The target is ribosomal protein L27 from Giardia intestinalis, a component of the large ribosomal subunit.

Target sequence: MSQPIIKPGLVCIVLQGRHAGKKAVIVEALPHSEKGSYAIVAGIAALPRRITNSMSDEEAVRRGTVRSFVKCMNVNHLMPTSCRLENNYKDFISTQTVADVTKRREIIETINKDFQKRILEHKDTWFFTKLPINA

The starting design is a 64-residue helical minibinder: SEEDAFANIVIGLLKKVIARIDKKEKELFGIARFLIRDLRKALPKYAEDFDRLYEELMEAKRRQ

Structure prediction before any mutation:
Amino acid sequence: MSQPIIKPGLVCIVLQGRHAGKKAVIVEALPHSEKGSYAIVAGIAALPRRITNSMSDEEAVRRGTVRSFVKCMNVNHLMPTSCRLENNYKDFISTQTVADVTKRREIIETINKDFQKRILEHKDTWFFTKLPINA
Amino acid sequence: SEEDAFANIVIGLLKKVIARIDKKEKELFGIARFLIRDLRKALPKYAEDFDRLYEELMEAKRRQ
């Protein structure tokens, strides 16, 4: 940690905006600019929910799969945690692809699949566990 | 060391979060409380610093 701590794999909690209180992992730290220091993050918008036999197949798939988000965020809105989630998402995510509505949707689908795989394989469990912050 | 650099940065960031709570961003309280406890556990060398942050956090809440 003698280097800037905002680097790929660091898990943070979002402090501001629509996703405040949610966990996200650093995908890539962007070069410092006059506007500040930004990072591309991939986070959990919603954890998988319990499904029932009474649900339609379509509803069961929707509720049973993790939903992710991807965003370029100012690092001042990210609070580092003690945890890491190793990833190579920068191979397919950039500032240009995050800004493009169609490409961002494809990115989110790819991340959803990877997150779902990790959940099913019981990997990175801290990241996929609900935080006890409702107090 | 890397641990010392990380600890100094997160302690400084938590001070800034507590200042935002003091300025009525009450929704950050639960996040700050959880993180102080989690980081204290992860960085036992800095337990005293995190205990001070916890006291500051509780003071900020009381001023609400």
């Amino acid at each position: 940690m003698s280097q800037p701590i905002i680097k790929p794999g660091l898990v943070c909690i979002v402090l501001q905006g629509r996703h405040a209180g949610k966990k996200a992992v650093i995908v890539e730290a962007l070069p410092h600019s006059e506007k500040g220091s930004y990072a591309i993050v991939a986070g959990i918008a919603a954890l998988p929910r319990r499904i029932t036999n009474s649900m339609s197949d379509e509803e069961a798939v929707r509720r049973g799969t993790v939903r992710s988000f991807v965003k370029c965020m100012n690092v001042n809105h990210l609070m580092p945690t003690s945890c890491r989630l190793e990833n190579n998402y920068k191979d397919f995510i950039s500032t240009q692809t995050v800004a493009d509505v169609t490409k961002r949707r494809e990115i989110i689908e790819t991340i959803n699949k990877d997150f779902q795989k990790r959940i099913l394989e019981h990997k990175d469990t801290w990241f996929f566990t609900k935080l006890p912050i409702n107090a | 060391s890397e641990e010392d650099a990380f600890a100094n940065i997160v302690i400084g960031l938590l001070k800034k979060v507590i200042a935002r709570i003091d300025k009525k961003e009450k929704e950050l309280f639960g996040i700050a409380r959880f993180l102080i406890r989690d980081l204290r556990k992860a960085l036992p060398k800095y337990a005293e610093d995190f205990d001070r942050l916890y006291e500051e956090l509780m003071e900020a809440k009381r001023r609400q």

The target's site centres on the nonpolar strand residues Ile13, Met79 and Pro80. Around them lie helical Trp126 and loops bearing Gln3 to Ile6, Leu15 and Gln16, Thr81 and Ser82, and Leu131 to Ile133.

All structures and binding effects here are computed, so experiments might show something different. Each variant is built on and compared with the reference, the best design up to that point.

## Positions 9 and 37

Q: How would I9Y/R37L change the interaction with the target?

A: It is predicted to strengthen it, and this variant becomes the reference. In the binder's first helix, Ile9 touches only target Ile5, whereas the larger Tyr9 also reaches Ile6 and Pro80. Position 37, in the second helix, has no lasting contact before or after. The ring's wider nonpolar coverage is a plausible cause, although neither replacement is tested alone.

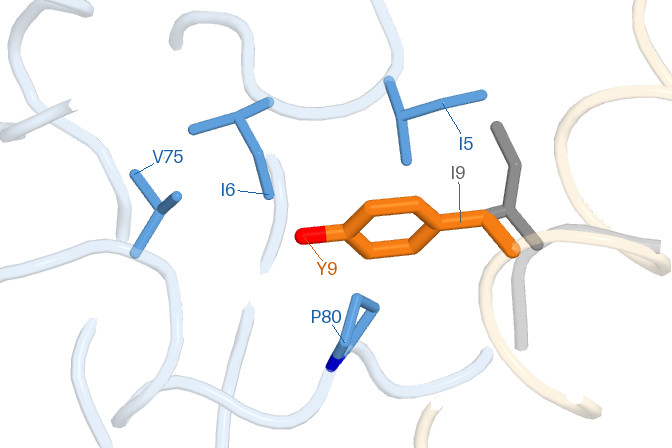
I9Y, with the old side chain gray, the new one orange, and target Ile5, Ile6, Val75 and Pro80 blue. Dashes in these pictures mark polar contacts in a single prediction; only those that persist from model to model count as bonds in the text.

## Positions 6 and 24

Q: Is the F6R/K24G variant worth pursuing for binding?

A: Yes, it is predicted to bind better, and both replacements carry forward. In the first helix, Arg6 keeps phenylalanine's contact with target Ile5 but gives up Pro80. Binder Arg20 regains a hydrogen bond to target Gln16, while binder Leu39 leaves Ser82. Loop position 24 makes no steady contact either way. Glycine may ease the turn there, but the two effects cannot be separated.

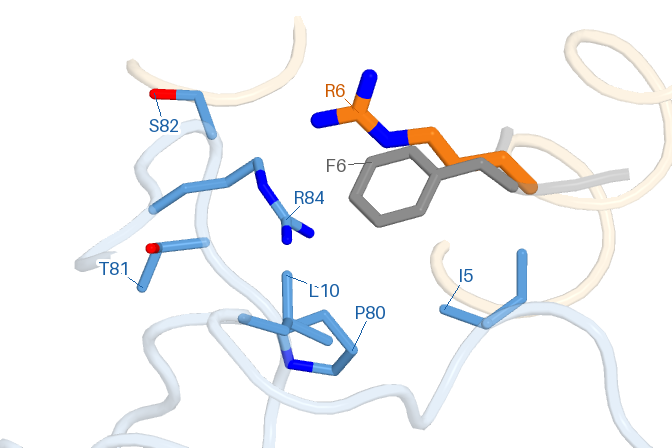
F6R beside target Ile5, Pro80, Thr81 and Ser82.

## Position 33

Q: What would you expect if R33A were applied to the binder?

A: Expect much weaker binding, so the reference stands. Arg33, in the second helix, only grazes target Asn134 and Ala135, and alanine has no steady partner. Elsewhere, binder Arg6, Ile31 and Leu35 lose target Ile5, Ile13 and Thr81, respectively. Arginine may help position the binder, but its own faint contacts do not explain so large a drop.

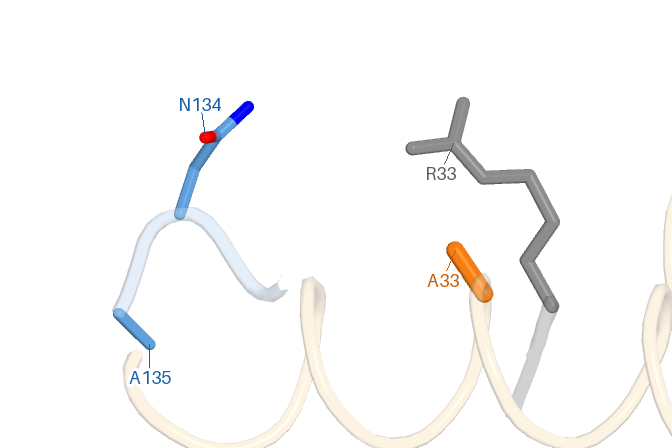
R33A near target Asn134 and Ala135.

## Position 39

Q: Briefly: L39Y and binding?

A: No clear effect is predicted, and leucine stays. In the second helix, Leu39 rests against target Thr81. Tyrosine touches both Pro80 and Thr81 and hydrogen-bonds to their backbone. However, binder Val10 loses Pro80 and binder Asp38 loses its bond to the Ser82 backbone, which may cancel the gain.

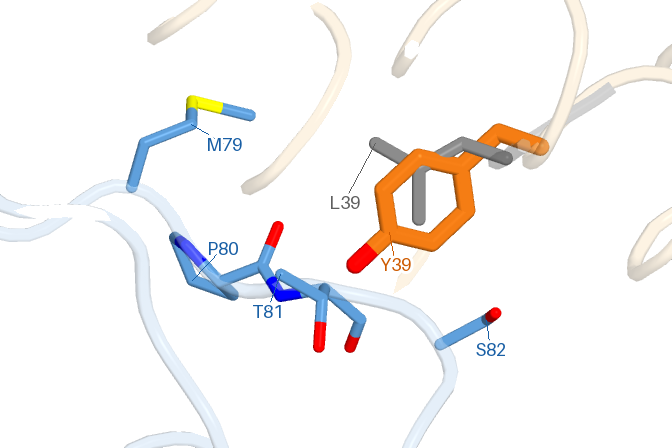
L39Y with target Met79, Pro80, Thr81 and Ser82.

## Positions 9 and 35

Q: How would Y9H/L35F change the interaction?

A: It is predicted to weaken it greatly, and the pair is dropped. Binder His9 keeps target Ile5 and Pro80 but loses Gln3 and Ile6. In the second helix, Phe35 keeps target Ile13 and Met79 but loses Thr81, while its neighbours Ile31 and Phe34 separate from Ile13 and Trp126, respectively. A smaller, more polar ring at 9, crowding at 35, or both could be responsible.

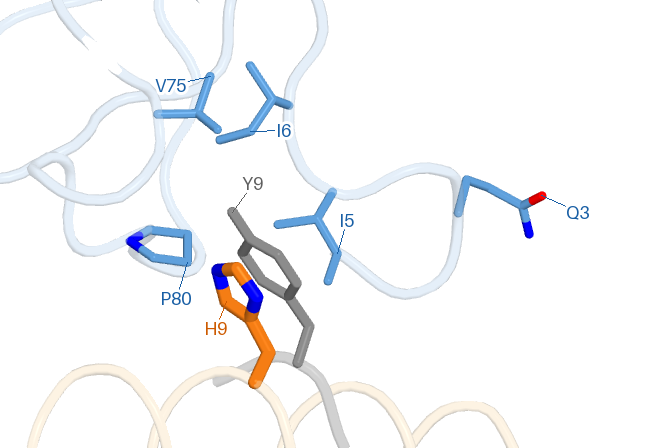
Y9H among target Gln3, Ile5, Ile6 and Pro80.

## Position 35

Q: Is L35A worth pursuing for binding?

A: Yes, modelled binding improves, and this becomes the reference. Leu35 touches target Ile13, Met79 and Thr81, while alanine keeps only Met79. In exchange, binder Leu13 and Leu28 meet target Leu15, and binder Asp38 settles against Ser82. A small side chain over the strands probably lets the surrounding helices fit more closely.

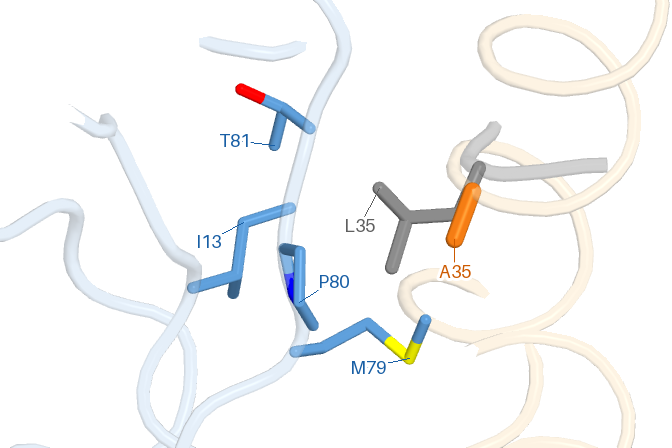
L35A facing target Ile13, Met79, Pro80 and Thr81.

## Positions 14 and 39

Q: What would you expect from L14Y/L39Y?

A: Expect far weaker binding, so neither is kept. In the first helix, Tyr14 retains leucine's contact with target Met79 and hydrogen-bonds to the Pro80 backbone. Binder Tyr39 adds Pro80 and a bond to the Thr81 backbone. Binder Val17 gains Met79, but Val10 loses it and Leu13 loses target Leu15. Since L39Y alone is neutral on an earlier reference, the trouble may be Tyr14 or two bulky rings crowding the same stretch.

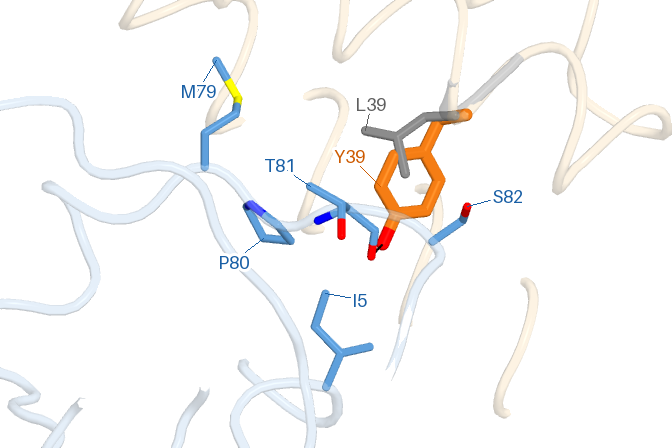
L39Y alongside target Ile5 and Met79 through Ser82.

## Positions 30 and 38

Q: Briefly: G30A/D38E and binding?

A: The pair impairs predicted binding and is set aside. In the second helix, Ala30 firms up glycine's marginal contact with target Ile133. Binder Asp38 hydrogen-bonds to the side chain and backbone of target Ser82, which Glu38 merely brushes. Binder Val10 and Leu39 also lose Met79 and Thr81, respectively. Glutamate keeps the charge but may be too long for those bonds, though Ala30 could share the blame.

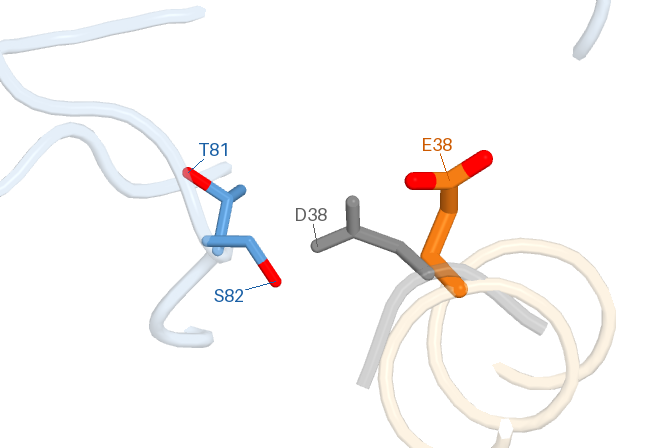
D38E next to target Thr81 and Ser82.

## Positions 34 and 38

Q: How would F34L/D38G change the interaction?

A: It would weaken it sharply, by prediction, and the reference holds. The binder shifts on the target. In its second helix, Phe34 spans target Ile13, Trp126, Leu131 and Pro132, whereas leucine reaches only Leu131 and Pro132. Gly38 forfeits the bonds to target Ser82 and may also loosen the helix. Either replacement could contribute.

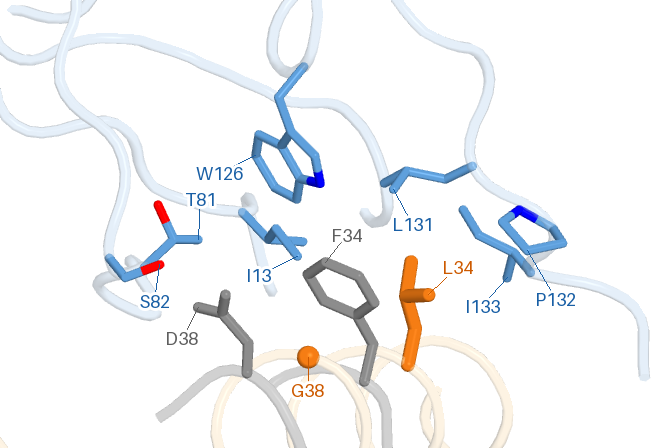
F34L/D38G with target Ile13, Ser82, Trp126, Leu131 and Pro132.

## Methionine at 39

Q: Is L39M worth pursuing?

A: Not for binding, which is predicted to stay about the same. Flexible, nonpolar methionine keeps leucine's contact with target Thr81 and extends to Ser82, while binder Val10 loses target Met79. The extra reach brings no evident advantage, so leucine remains.

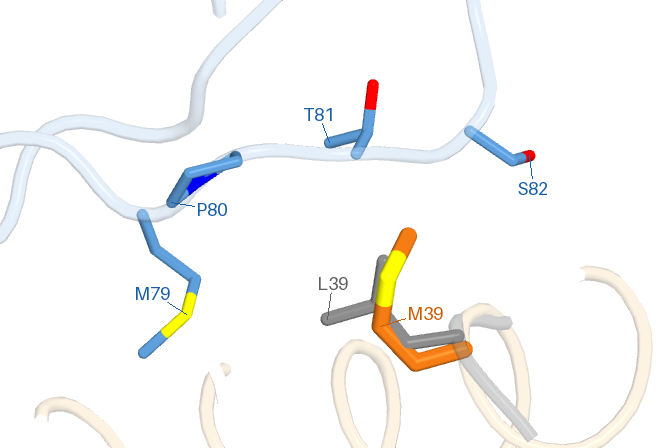
L39M beside target Met79 through Ser82.

## Position 14

Q: What would you expect if L14M were applied?

A: Expect roughly unchanged binding, and the reference stays. Methionine lies against target Met79 as leucine does, suggesting that either nonpolar chain serves. Binder Ala5 picks up target Pro4, while binder Val10 and Leu13 lose Met79 and Leu15, respectively.

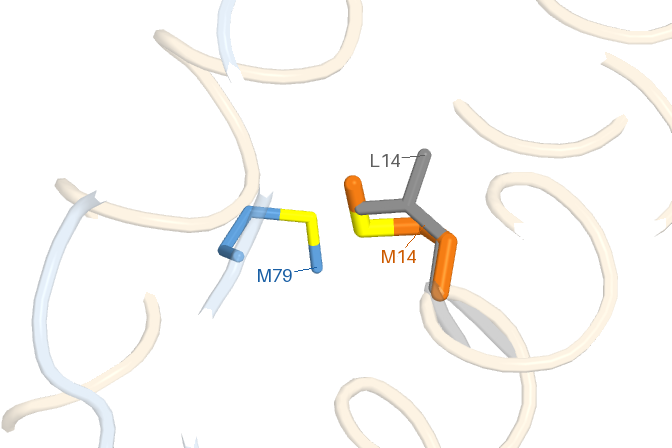
L14M against target Met79.

## Another pair at 34 and 38

Q: Briefly: F34L/D38A and binding?

A: Predicted binding is severely impaired, and the variant is dropped. It cannot be placed reliably on the target, so its contacts are unknown. Alanine suits a helix but cannot reproduce aspartate's bonds to target Ser82, so glycine's flexibility alone is unlikely to explain the F34L/D38G result. Both variants also remove the ring that meets target Ile13 and Trp126.

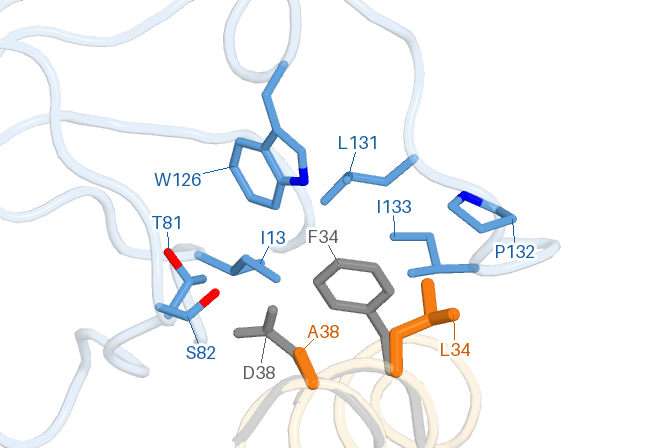
F34L/D38A laid onto the reference's pose, with target Ile13, Ser82, Trp126 and Leu131.

## Phenylalanine at 39

Q: How would L39F change the interaction?

A: It likely wouldn't, according to the prediction, and it is not adopted. The ring adds target Pro80 and Ser82 to leucine's contact with Thr81. Binder Ile31 trades target Gly21 for Leu15 and Met79, and binder Val10 loses Met79. Position 39 appears to accept extra bulk without rewarding it.

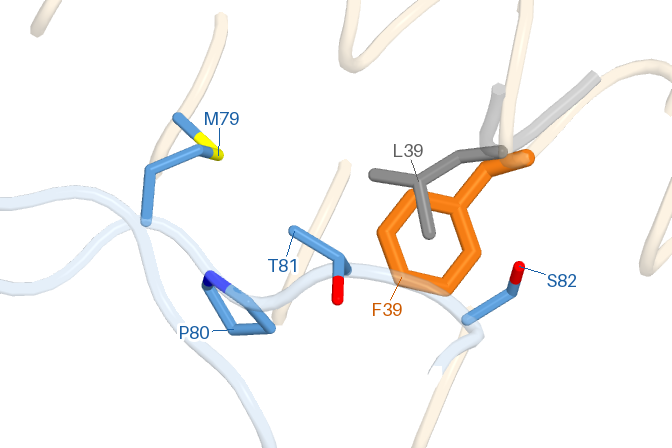
L39F near target Met79 through Ser82.

## Position 28

Q: Is the L28T variant worth pursuing?

A: Not for binding, as the computed result is about level and leucine stays. In the second helix, Leu28 leans on target Leu15, which the shorter, more polar threonine hardly reaches. Binder Arg20 loses its bond to the Leu15 backbone, but binder Ile31 gains Leu15 and Met79, perhaps compensating.

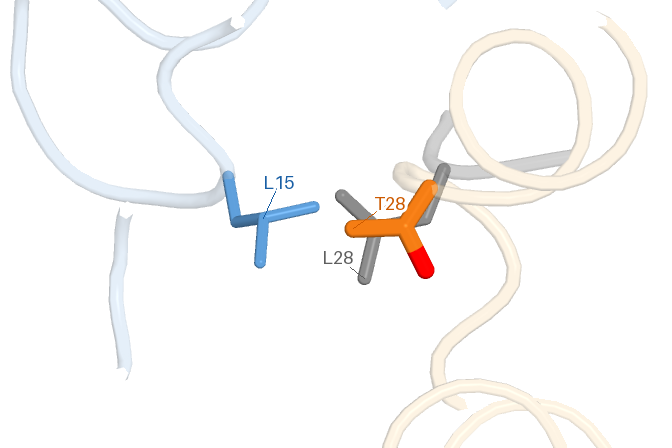
L28T beside target Leu15.

## Positions 9 and 13

Q: What would you expect from Y9F/L13V?

A: Expect much the same binding, leaving the reference in place. Binder Phe9 preserves tyrosine's contacts with target Gln3, Ile5, Ile6 and Pro80, suggesting that the ring matters more than the hydroxyl. One turn along the helix, Val13 keeps target Met79 and exchanges Leu15 for Pro80. Binder Ile31 again picks up Leu15 and Met79 as Val10 loses Met79.

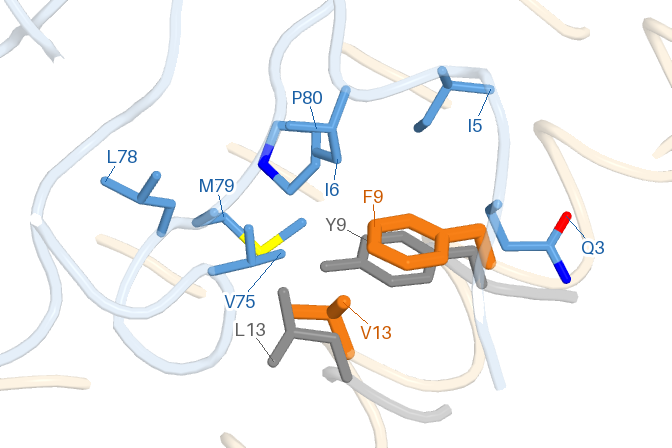
Y9F/L13V with target Gln3, Ile5, Ile6, Met79 and Pro80.

## Position 34

Q: Briefly: F34V and binding?

A: Essentially no modelled effect, and phenylalanine is retained. Valine gives up target Ile13, Trp126 and Leu131, keeps Pro132 and adds Ile133. The ring therefore seems dispensable, which points toward losing binder Asp38 as the larger problem in the F34L pairs, although F34L is never tested alone.

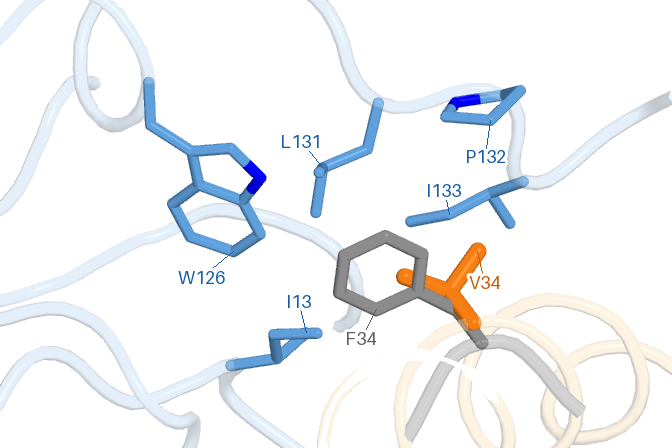
F34V among target Ile13, Trp126, Leu131, Pro132 and Ile133.

## Position 27

Q: How would E27K change the interaction?

A: Little change is predicted, so it is not carried forward. Glu27, in the second helix, has no stable target partner, and lysine only skims target Ala20. Charge probably matters little at this edge of the interface.

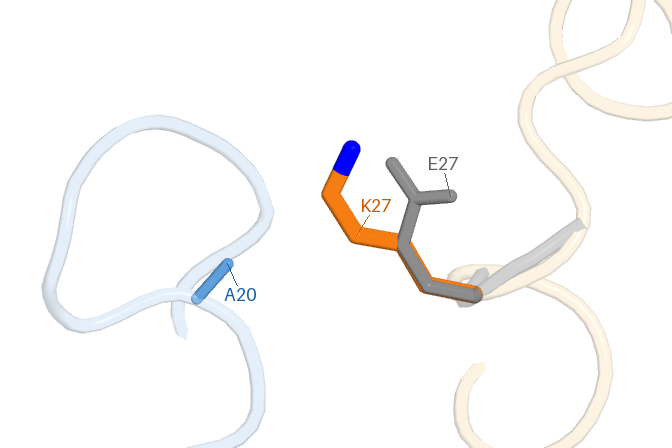
E27K near target Ala20.

## Positions 28 and 34

Q: Is L28K/F34I worth pursuing?

A: Not for binding, which is computed to be about equal, so the reference stands. Binder Lys28 keeps leucine's contact with target Leu15 and hydrogen-bonds to its backbone and to Gln16. Binder Arg20 loses its own bond to that backbone, so lysine may largely be substituting for it. Ile34 trades target Ile13 and Trp126 for Ile133, and binder Arg33 gains a bond to the Pro132 backbone.

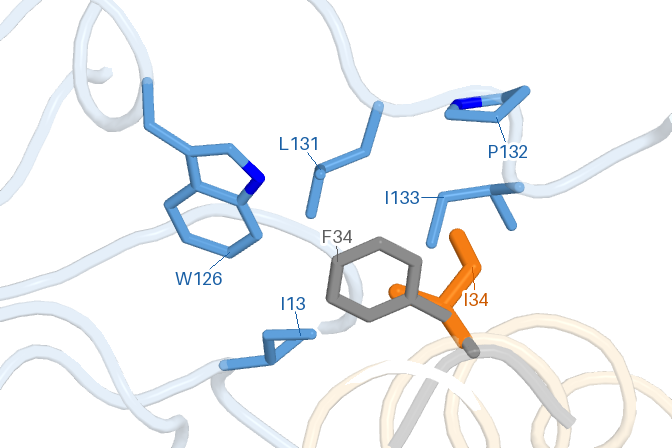
F34I with target Ile13, Trp126 and Leu131 through Ile133.

## Position 31

Q: What would you expect if I31W were applied?

A: Expect much weaker binding, and isoleucine stays. In the second helix, Ile31 nestles against target Ile13, Gly21 and Ile133. The tryptophan variant yields no trustworthy bound arrangement, so the explanation is an inference: its large, rigid side chain probably cannot fit so close to the strands.

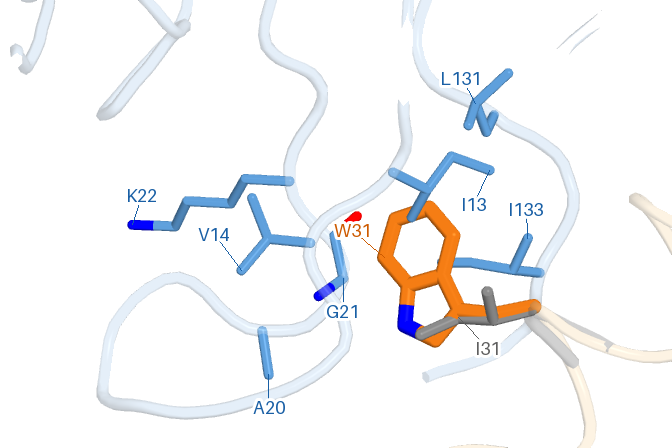
I31W laid onto the reference's pose, with target Ile13, Ala20, Gly21 and Ile133.

## The best design

The best design overall is the L35A variant, which carries F6R/I9Y/K24G/L35A/R37L. It is predicted to bind far better than the start, and its interface is modelled with confidence.

Final sequence: SEEDARANYVIGLLKKVIARIDKGEKELFGIARFAILDLRKALPKYAEDFDRLYEELMEAKRRQ

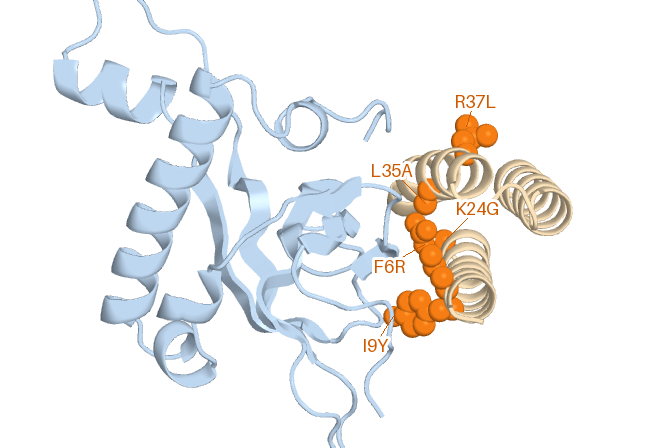
The final complex, with the target pale blue, the binder pale orange and side chains that differ from the start as orange spheres.

## What this target wants

The predictions favor a nonpolar face across two helices, flanked by hydrogen bonds. On the first helix, they favor tyrosine or phenylalanine at 9 to cover target Ile5, Ile6 and Pro80. Moderately sized nonpolar residues at 10, 13, 14 and 17 cover target Met79 and Leu15. Binder Arg20, never replaced here, bonds to target Leu15 and Gln16.

On the second helix, they favor isoleucine at 31 against target Ile13 and Gly21, small alanine at 35 over Met79, and aspartate at 38 for bonding to Ser82. Binder Arg33 is worth keeping despite its sparse contacts. Position 34 accepts phenylalanine, valine or isoleucine beside target Pro132, and positions 27, 28 and 39 tolerate change without benefit.

The predictions argue against tryptophan at 31 and alanine at 33. With less certainty, because these replacements come in pairs, they also disfavor replacing Asp38, combining His9 with Phe35, and placing tyrosines at both 14 and 39. On this surface, a close overall fit appears to matter more than extra contacts from any one side chain.